# Fitting a nanobody to a bacterial acetyltransferase

The site on this bacterial acetyltransferase posed a mixed chemical problem: a strand offering backbone hydrogen bonds, small hydrophobic side chains between strand and helix, and charges of both signs around them. A nanobody had to accommodate all three with a single surface.

Target sequence: MPALGELRSLAWGGADDGARWAAVLPRSLTWVTAHDGARLVGFVNIAWDGGAHAFLLDTTVHPDWQRRGVGTQLVQAGIRATREHAGVEWLHVDFETHLTAFYAACGFTPTAAGLLRLHP

Starting nanobody: QVQLVESGGGLVQAGGSLRLSCAASGFTTDDIIMNWFRRAPGKEREFVAAIVWTGDLEFYTDSVQGRFTISRDHAKNTVSLQMNSLRPEDTAVYYCAAEVLTSDGTEEYWGQGTRVTVSA

The predicted pose of the binder on its target:
Amino acid sequence: MPALGELRSLAWGGADDGARWAAVLPRSLTWVTAHDGARLVGFVNIAWDGGAHAFLLDTTVHPDWQRRGVGTQLVQAGIRATREHAGVEWLHVDFETHLTAFYAACGFTPTAAGLLRLHP
Amino acid sequence: QVQLVESGGGLVQAGGSLRLSCAASGFTTDDIIMNWFRRAPGKEREFVAAIVWTGDLEFYTDSVQGRFTISRDHAKNTVSLQMNSLRPEDTAVYYCAAEVLTSDGTEEYWGQGTRVTVSA
């Protein structure tokens, strides 16, 4: 997944984390990529532990494609991919407050969430 | 009435290629996302690929990334799935599906499916 590490570095800054994904992706329920021709321009990960809950994580859009609907389409594709898993009842997403309208438009019901930093 | 008709399924050896086609008719809007799903024997149906009808963005699930290419042809009102480097685990019934956004929500339409068998 060299292209994924490059995409994430472009979108978030910092070092290419492509090697990290070799450990993450085999544990995911699934993941979805977005492409413009041969170019990887988007990615979303669906984390799962085999139970009734899955989590939409790590949504990444290439800076040059941001604000062009790629994020919305990635989330919708992730929902489609997850919906086909009969044992999964809930798809969760955590997001910054300014994204509330975006995720509501994708069908998510806002709810309180908690975040605890484990290693300061 | 919206109709989706798949074709192009068949028997192919591992490492080979097939091209599936989906003839689409009866749509009254361009706000459409065309999808391919598949169901392998004894497994749940899974998302494979999607394309925005009026845009250039293509979406792929993890297991087909880099091997399958979705495309559309506006002149023929078709969506195609080019499947390369086929593996026995790609054996499934492949379904064309449309998501149509309307003022009242999203409508889903499904084809009858076309069978793909990949032999070792």

All structures and binding effects here were computed, so experiments might show something different. Residues are numbered sequentially along each chain, not by an antibody scheme. Each design made one or two swaps in the reference, meaning the best sequence up to that point, beginning with the starting nanobody.

## 1. E99D

Glu99, in the binder's CDR3, lay against the target's Arg80 and formed a salt bridge with it. E99D gave what was predicted to be a poorer binder than the reference. Asp99 only grazed Arg80, and binder Gln65 lost its packing with target Thr33. The charge was unchanged, suggesting that reach mattered.

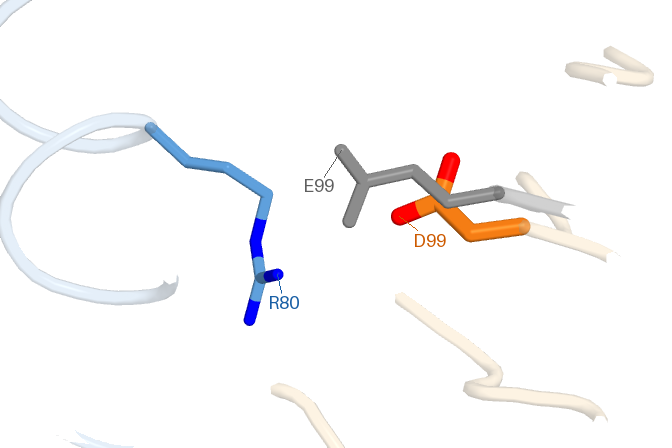
E99D beside target Arg80, with the old side chain gray, the new one orange and the target blue. The close-ups each come from a single predicted structure, whose polar contacts are dashed; some don't hold up in repeat predictions, and the text doesn't count them.

## 2. F59S

Phe59, in CDR2, nestled among the target's strand residues Val32 and Ala34 and helix residues Gln73, Leu74 and Ala77. According to the prediction, F59S made the binder far worse at holding the target. No reliable pose emerged, but a small, polar serine would probably leave this largely hydrophobic pocket unfilled.

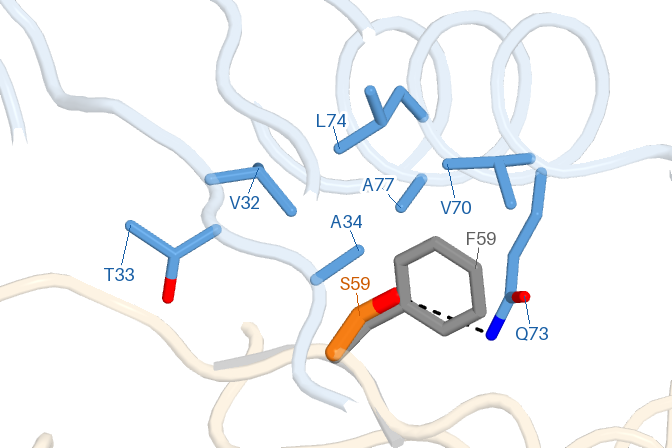
F59S among target Val32, Ala34, Gln73, Leu74 and Ala77.

## 3. E99W

E99W replaced the acidic partner of target Arg80 with tryptophan. The binder bearing it was expected to engage the target much less tightly than the reference, and its placement was uncertain. Tryptophan can stack on arginine, but here its bulk likely made a poor substitute for a salt bridge.

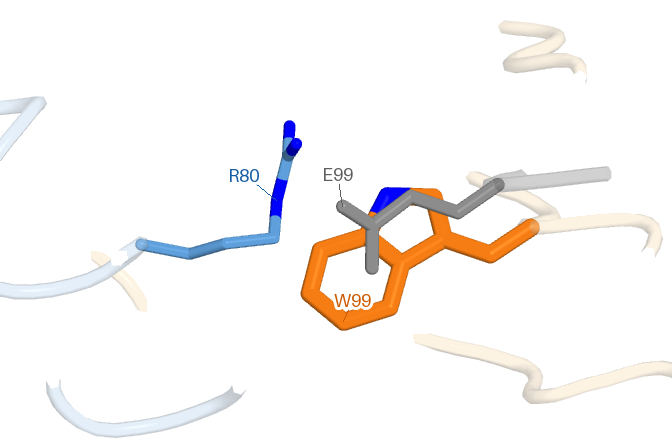
E99W next to target Arg80.

## 4. G55R and D56N

In CDR2, Gly55 had no steady target contact, while Asp56 sat near the like-charged Asp36 of the target. With G55R and D56N, the nanobody was predicted to bind more readily, and this design became the reference.

Arg55 hydrogen-bonded to the backbone of target Arg68, Asn56 to target Asp36, and binder Gln65 to target Thr33. Turning a repulsion into a hydrogen bond plausibly helped, as might the new backbone contact, but neither swap could be credited alone.

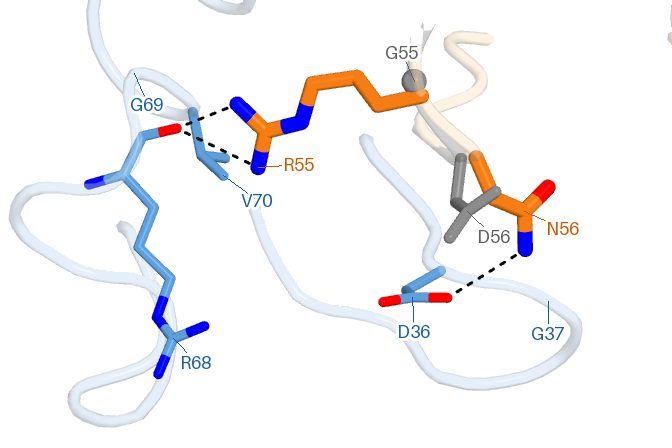
G55R and D56N with target Asp36, Gly37 and Arg68.

## 5. V52F

Val52, in CDR2, rested against target Gln73. In the V52F variant, modelled recognition of the target was far poorer than in the reference. There was no dependable pose to inspect; possibly the phenyl ring overcrowded a space suited to valine.

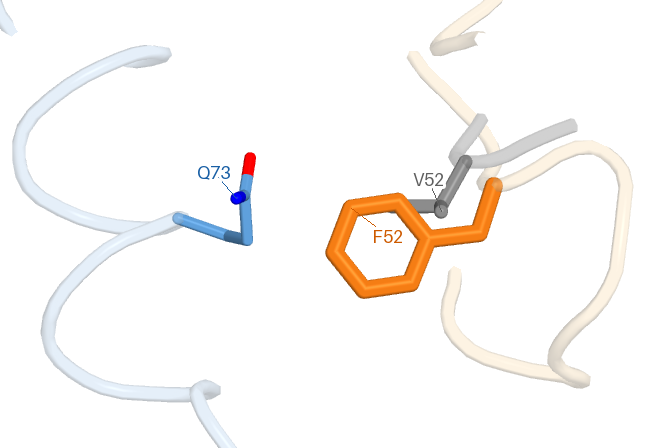
V52F beside target Gln73.

## 6. I33P

Ile33, in CDR1, only brushed the target's Gln73 and Arg80. I33P seemed to hurt predicted binding. Pro33 kept the same faint contacts, so these did not explain the loss. Proline restricts the backbone and lacks an amide hydrogen, which may have disturbed the binder's local fold.

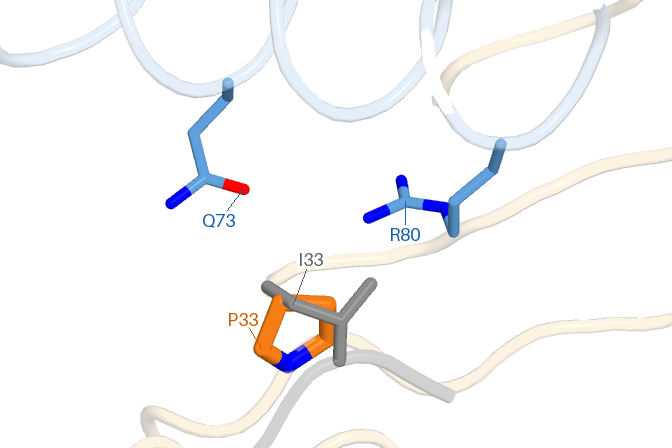
I33P near target Gln73 and Arg80.

## 7. N35T

Asn35, also in CDR1, hydrogen-bonded to target Arg80. N35T yielded a binder computed to be poorer than the reference. Thr35 scarcely reached Arg80, and the bond between binder Asn56 and target Asp36 disappeared. Threonine can accept hydrogen bonds too, but was probably too short here.

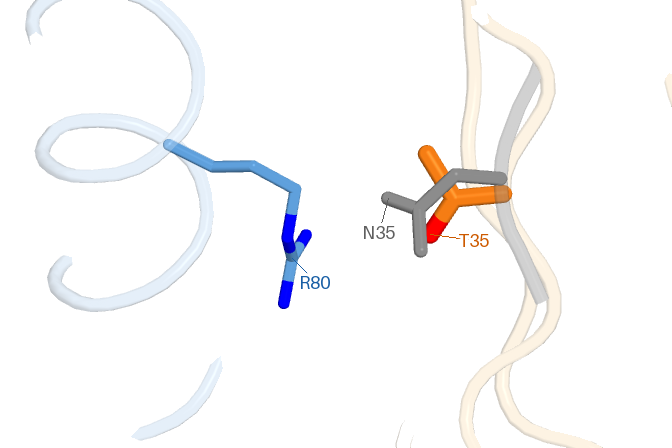
N35T with target Arg80.

## 8. F59Q

F59Q put glutamine in place of the binder ring lodged between the target's strand and helix. The prediction made this design much worse at holding the target, with no trustworthy pose. Although longer than serine, glutamine presumably still lacked the broad nonpolar face the pocket needed.

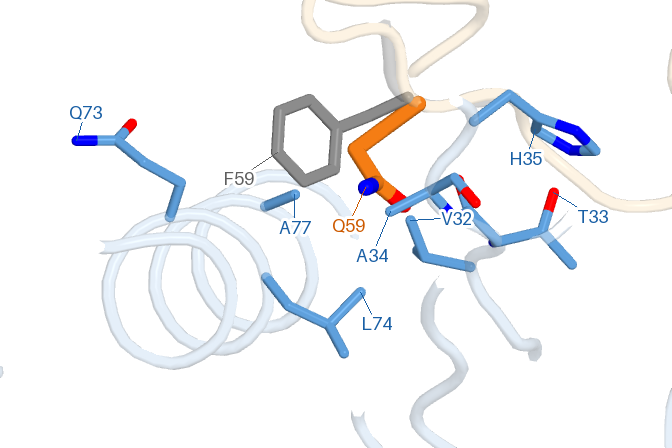
F59Q laid onto the earlier design's pose, with target Val32, Ala34, Gln73, Leu74 and Ala77.

## 9. E99D

E99D was tried again, now alongside Arg55 and Asn56, with Glu99 still packed and salt-bridged against target Arg80. This binder was modelled to engage the target far less tightly than the reference.

Asp99 kept the salt bridge this time, but not the packing. Binder Phe37 gained contact with Arg80, while Asn56 lost its bond to target Asp36. Perhaps the shorter acid could reach its partner only at a cost elsewhere.

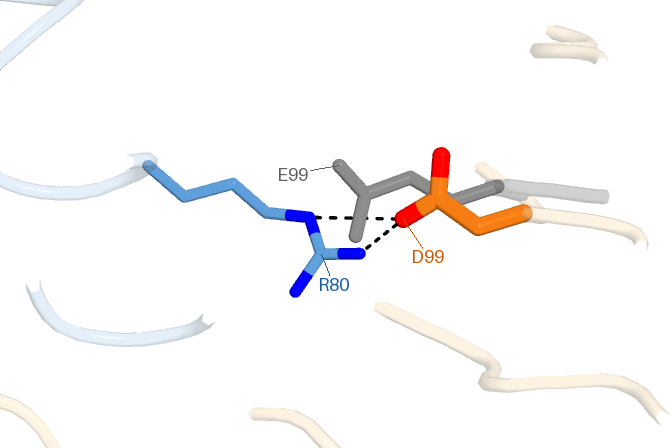
E99D beside target Arg80.

## 10. F59Y

F59Y added a hydroxyl to the ring that contacted target Val32, Ala34 and the neighbouring helix. The nanobody was now expected to bind much less readily, and could not be placed with confidence. The pocket likely had no room or hydrogen-bonding partner for the extra oxygen.

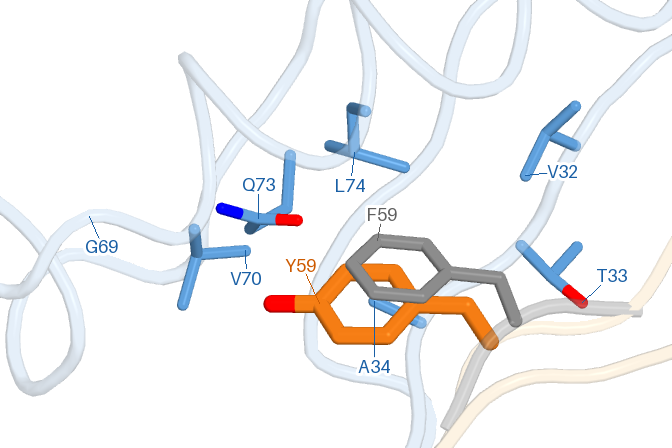
F59Y among target Val32, Ala34, Val70, Gln73 and Leu74.

## 11. E58D

Glu58, in CDR2, made a backbone-to-backbone hydrogen bond with target His35. In the E58D variant, predicted recognition was about equal to that of the reference, which stayed in place. Asp58 kept the bond, and binder Gln65 gained packing with target Trp31. With the backbone contact and charge preserved, side-chain length apparently mattered little.

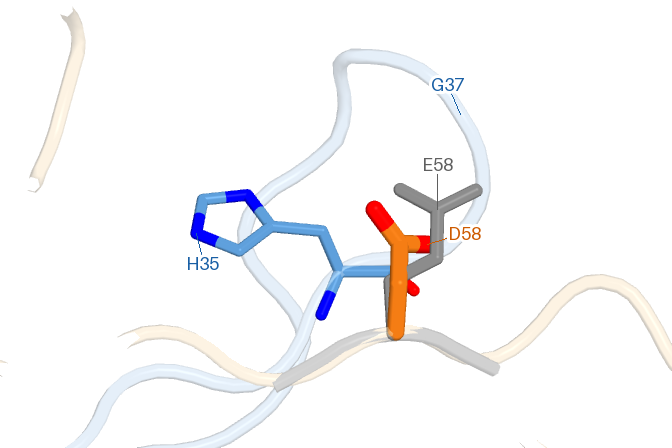
E58D with target His35 and Gly37.

## 12. R55D

R55D reversed the charge of binder Arg55, which had hydrogen-bonded to the backbone of target Arg68. The swap appeared to weaken computed binding.

Asp55 formed a salt bridge with Arg68, and binder Phe37 met target Arg80, but Phe59 lost contact with target Ala77. Salt bridges compete with water, and this one may not have repaid the lost hydrogen bond and packing.

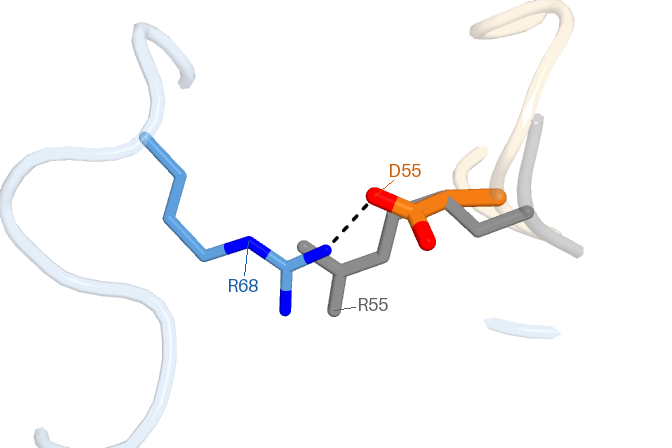
R55D beside target Arg68, with the old binder laid onto the new pose.

## 13. I33V

I33V trimmed one carbon from binder Ile33, which lay at the fringe of target Gln73 and Arg80. The result was predicted to be a better binder and became the reference.

Val33 touched those residues just as lightly, while framework Phe47 gained packing against Arg80. The benefit was probably indirect: unlike proline, valine kept a strand-friendly backbone, and its smaller size may have let neighbours settle.

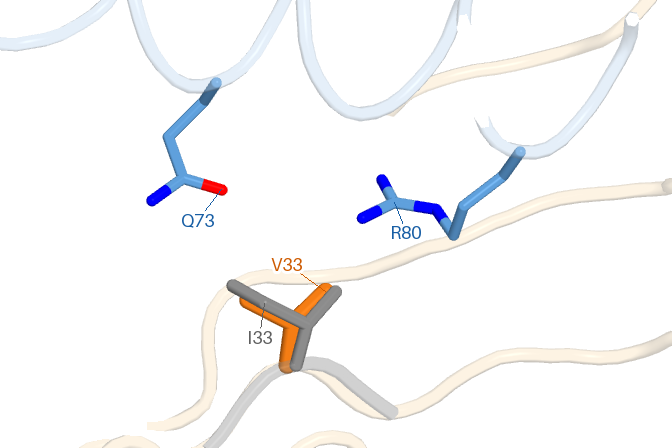
I33V near target Gln73 and Arg80.

## 14. F59Y and E99Y

Tyrosines replaced both Phe59, in the target's pocket, and Glu99, the partner of target Arg80. By prediction, the pair left the binder far worse at holding the target, without a credible pose. F59Y had already fared badly alone, so the share owed to E99Y was unclear, although it removed the charge needed for a salt bridge.

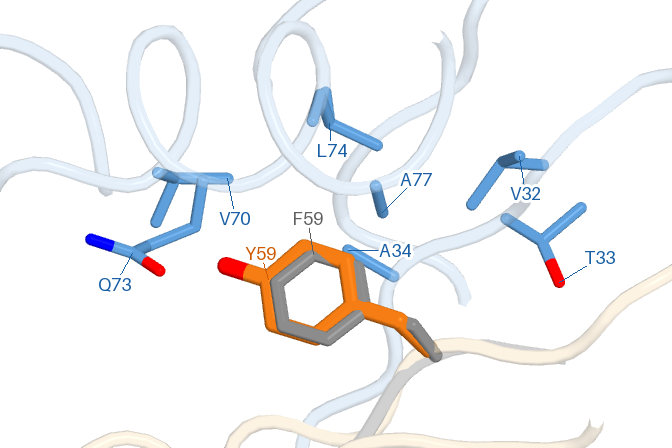
F59Y with target Val32, Ala34, Gln73, Leu74 and Ala77.

## 15. N35S and F59W

N35S shortened a hydrogen-bonding partner of target Arg80, and F59W enlarged the ring in the pocket. The binder carrying both was expected to engage the target far less tightly than the reference. Its position remained unresolved. Serine may have been too short and tryptophan too large, but their effects could not be separated.

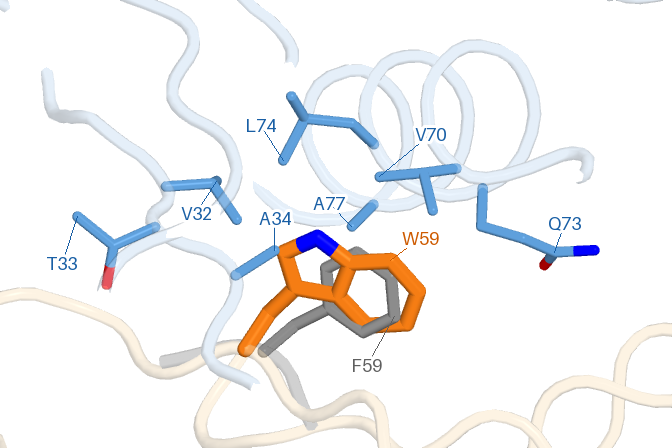
F59W among target Val32, Ala34, Gln73, Leu74 and Ala77.

## 16. L57V

In the reference, Leu57 of CDR2 leaned on the target's helix at Val70 and Gln73. With L57V, the nanobody was predicted to bind far less readily. Val57 lost that packing and merely skimmed target Ala34 and His35. Hydrophobicity alone was apparently insufficient without leucine's reach.

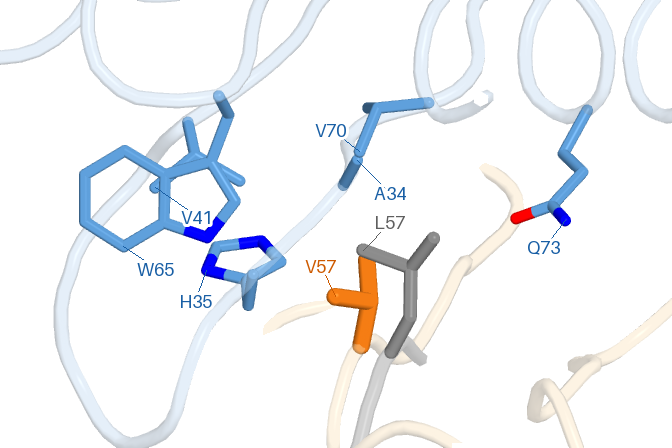
L57V with target Ala34, His35, Val70 and Gln73.

## 17. E58S

E58S removed the charge from binder Glu58, whose backbone paired with target His35. Modelled recognition improved over the reference, and the swap was kept.

Ser58 preserved the backbone bond. Binder Asn56 gained another with target Gly37, and Gln65 packed against target Trp31, though Phe59 lost contact with target Val32. Since aspartate had made little difference, shedding negative charge near target Asp36 was a plausible cause.

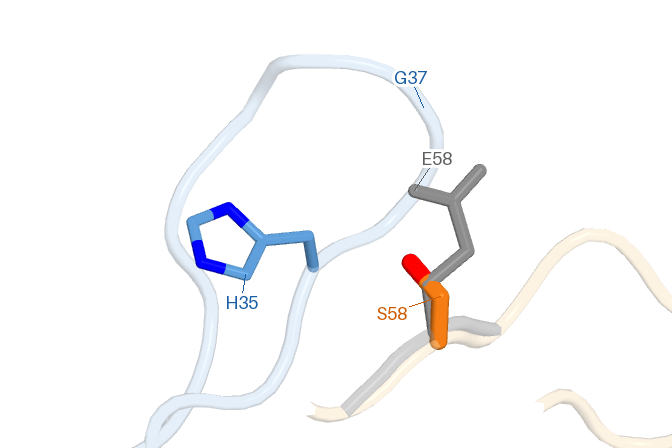
E58S beside target His35 and Gly37.

## What the predictions favored

The best design overall carried I33V, G55R, D56N and E58S. It was predicted to bind far better than the start, with a confidently modelled interface.

Final nanobody: QVQLVESGGGLVQAGGSLRLSCAASGFTTDDIVMNWFRRAPGKEREFVAAIVWTRNLSFYTDSVQGRFTISRDHAKNTVSLQMNSLRPEDTAVYYCAAEVLTSDGTEEYWGQGTRVTVSA

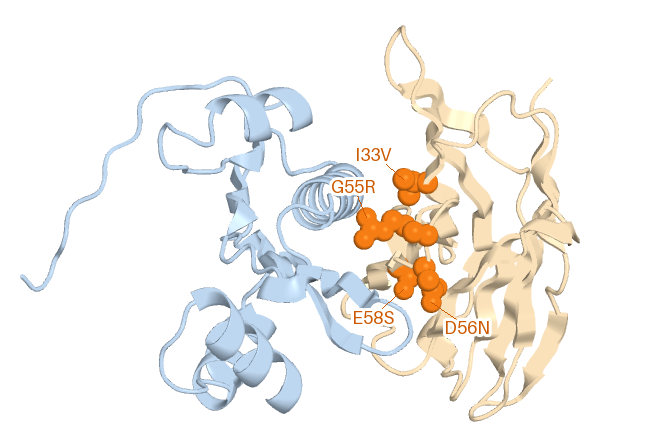
The final complex, with the target pale blue, the binder pale orange and the side chains that differ from the start as orange spheres.

The predictions favored a closely fitted hydrophobic centre: binder Phe59 between the target's strand and helix, with Leu57 reaching the helix beside it. Around target Arg80, they favored the length and polarity of binder Glu99 and Asn35, with a compact valine at position 33.

Along the target's strand and adjoining loop, binder residues 56, 58, 60 and 62 made backbone bonds to Gly37, His35, Thr33 and Trp31, respectively. Neutral polar side chains at 56 and 58, together with arginine at 55, suited this edge best. Framework Phe37, Arg45 and Phe47 also met the target's helix, but were never varied.

The changes to avoid, by these predictions, were a smaller, larger or more polar residue at binder position 59, shorter side chains at 35, 57 or 99, aromatic bulk at 52 or 99, proline at 33, and aspartate at 55.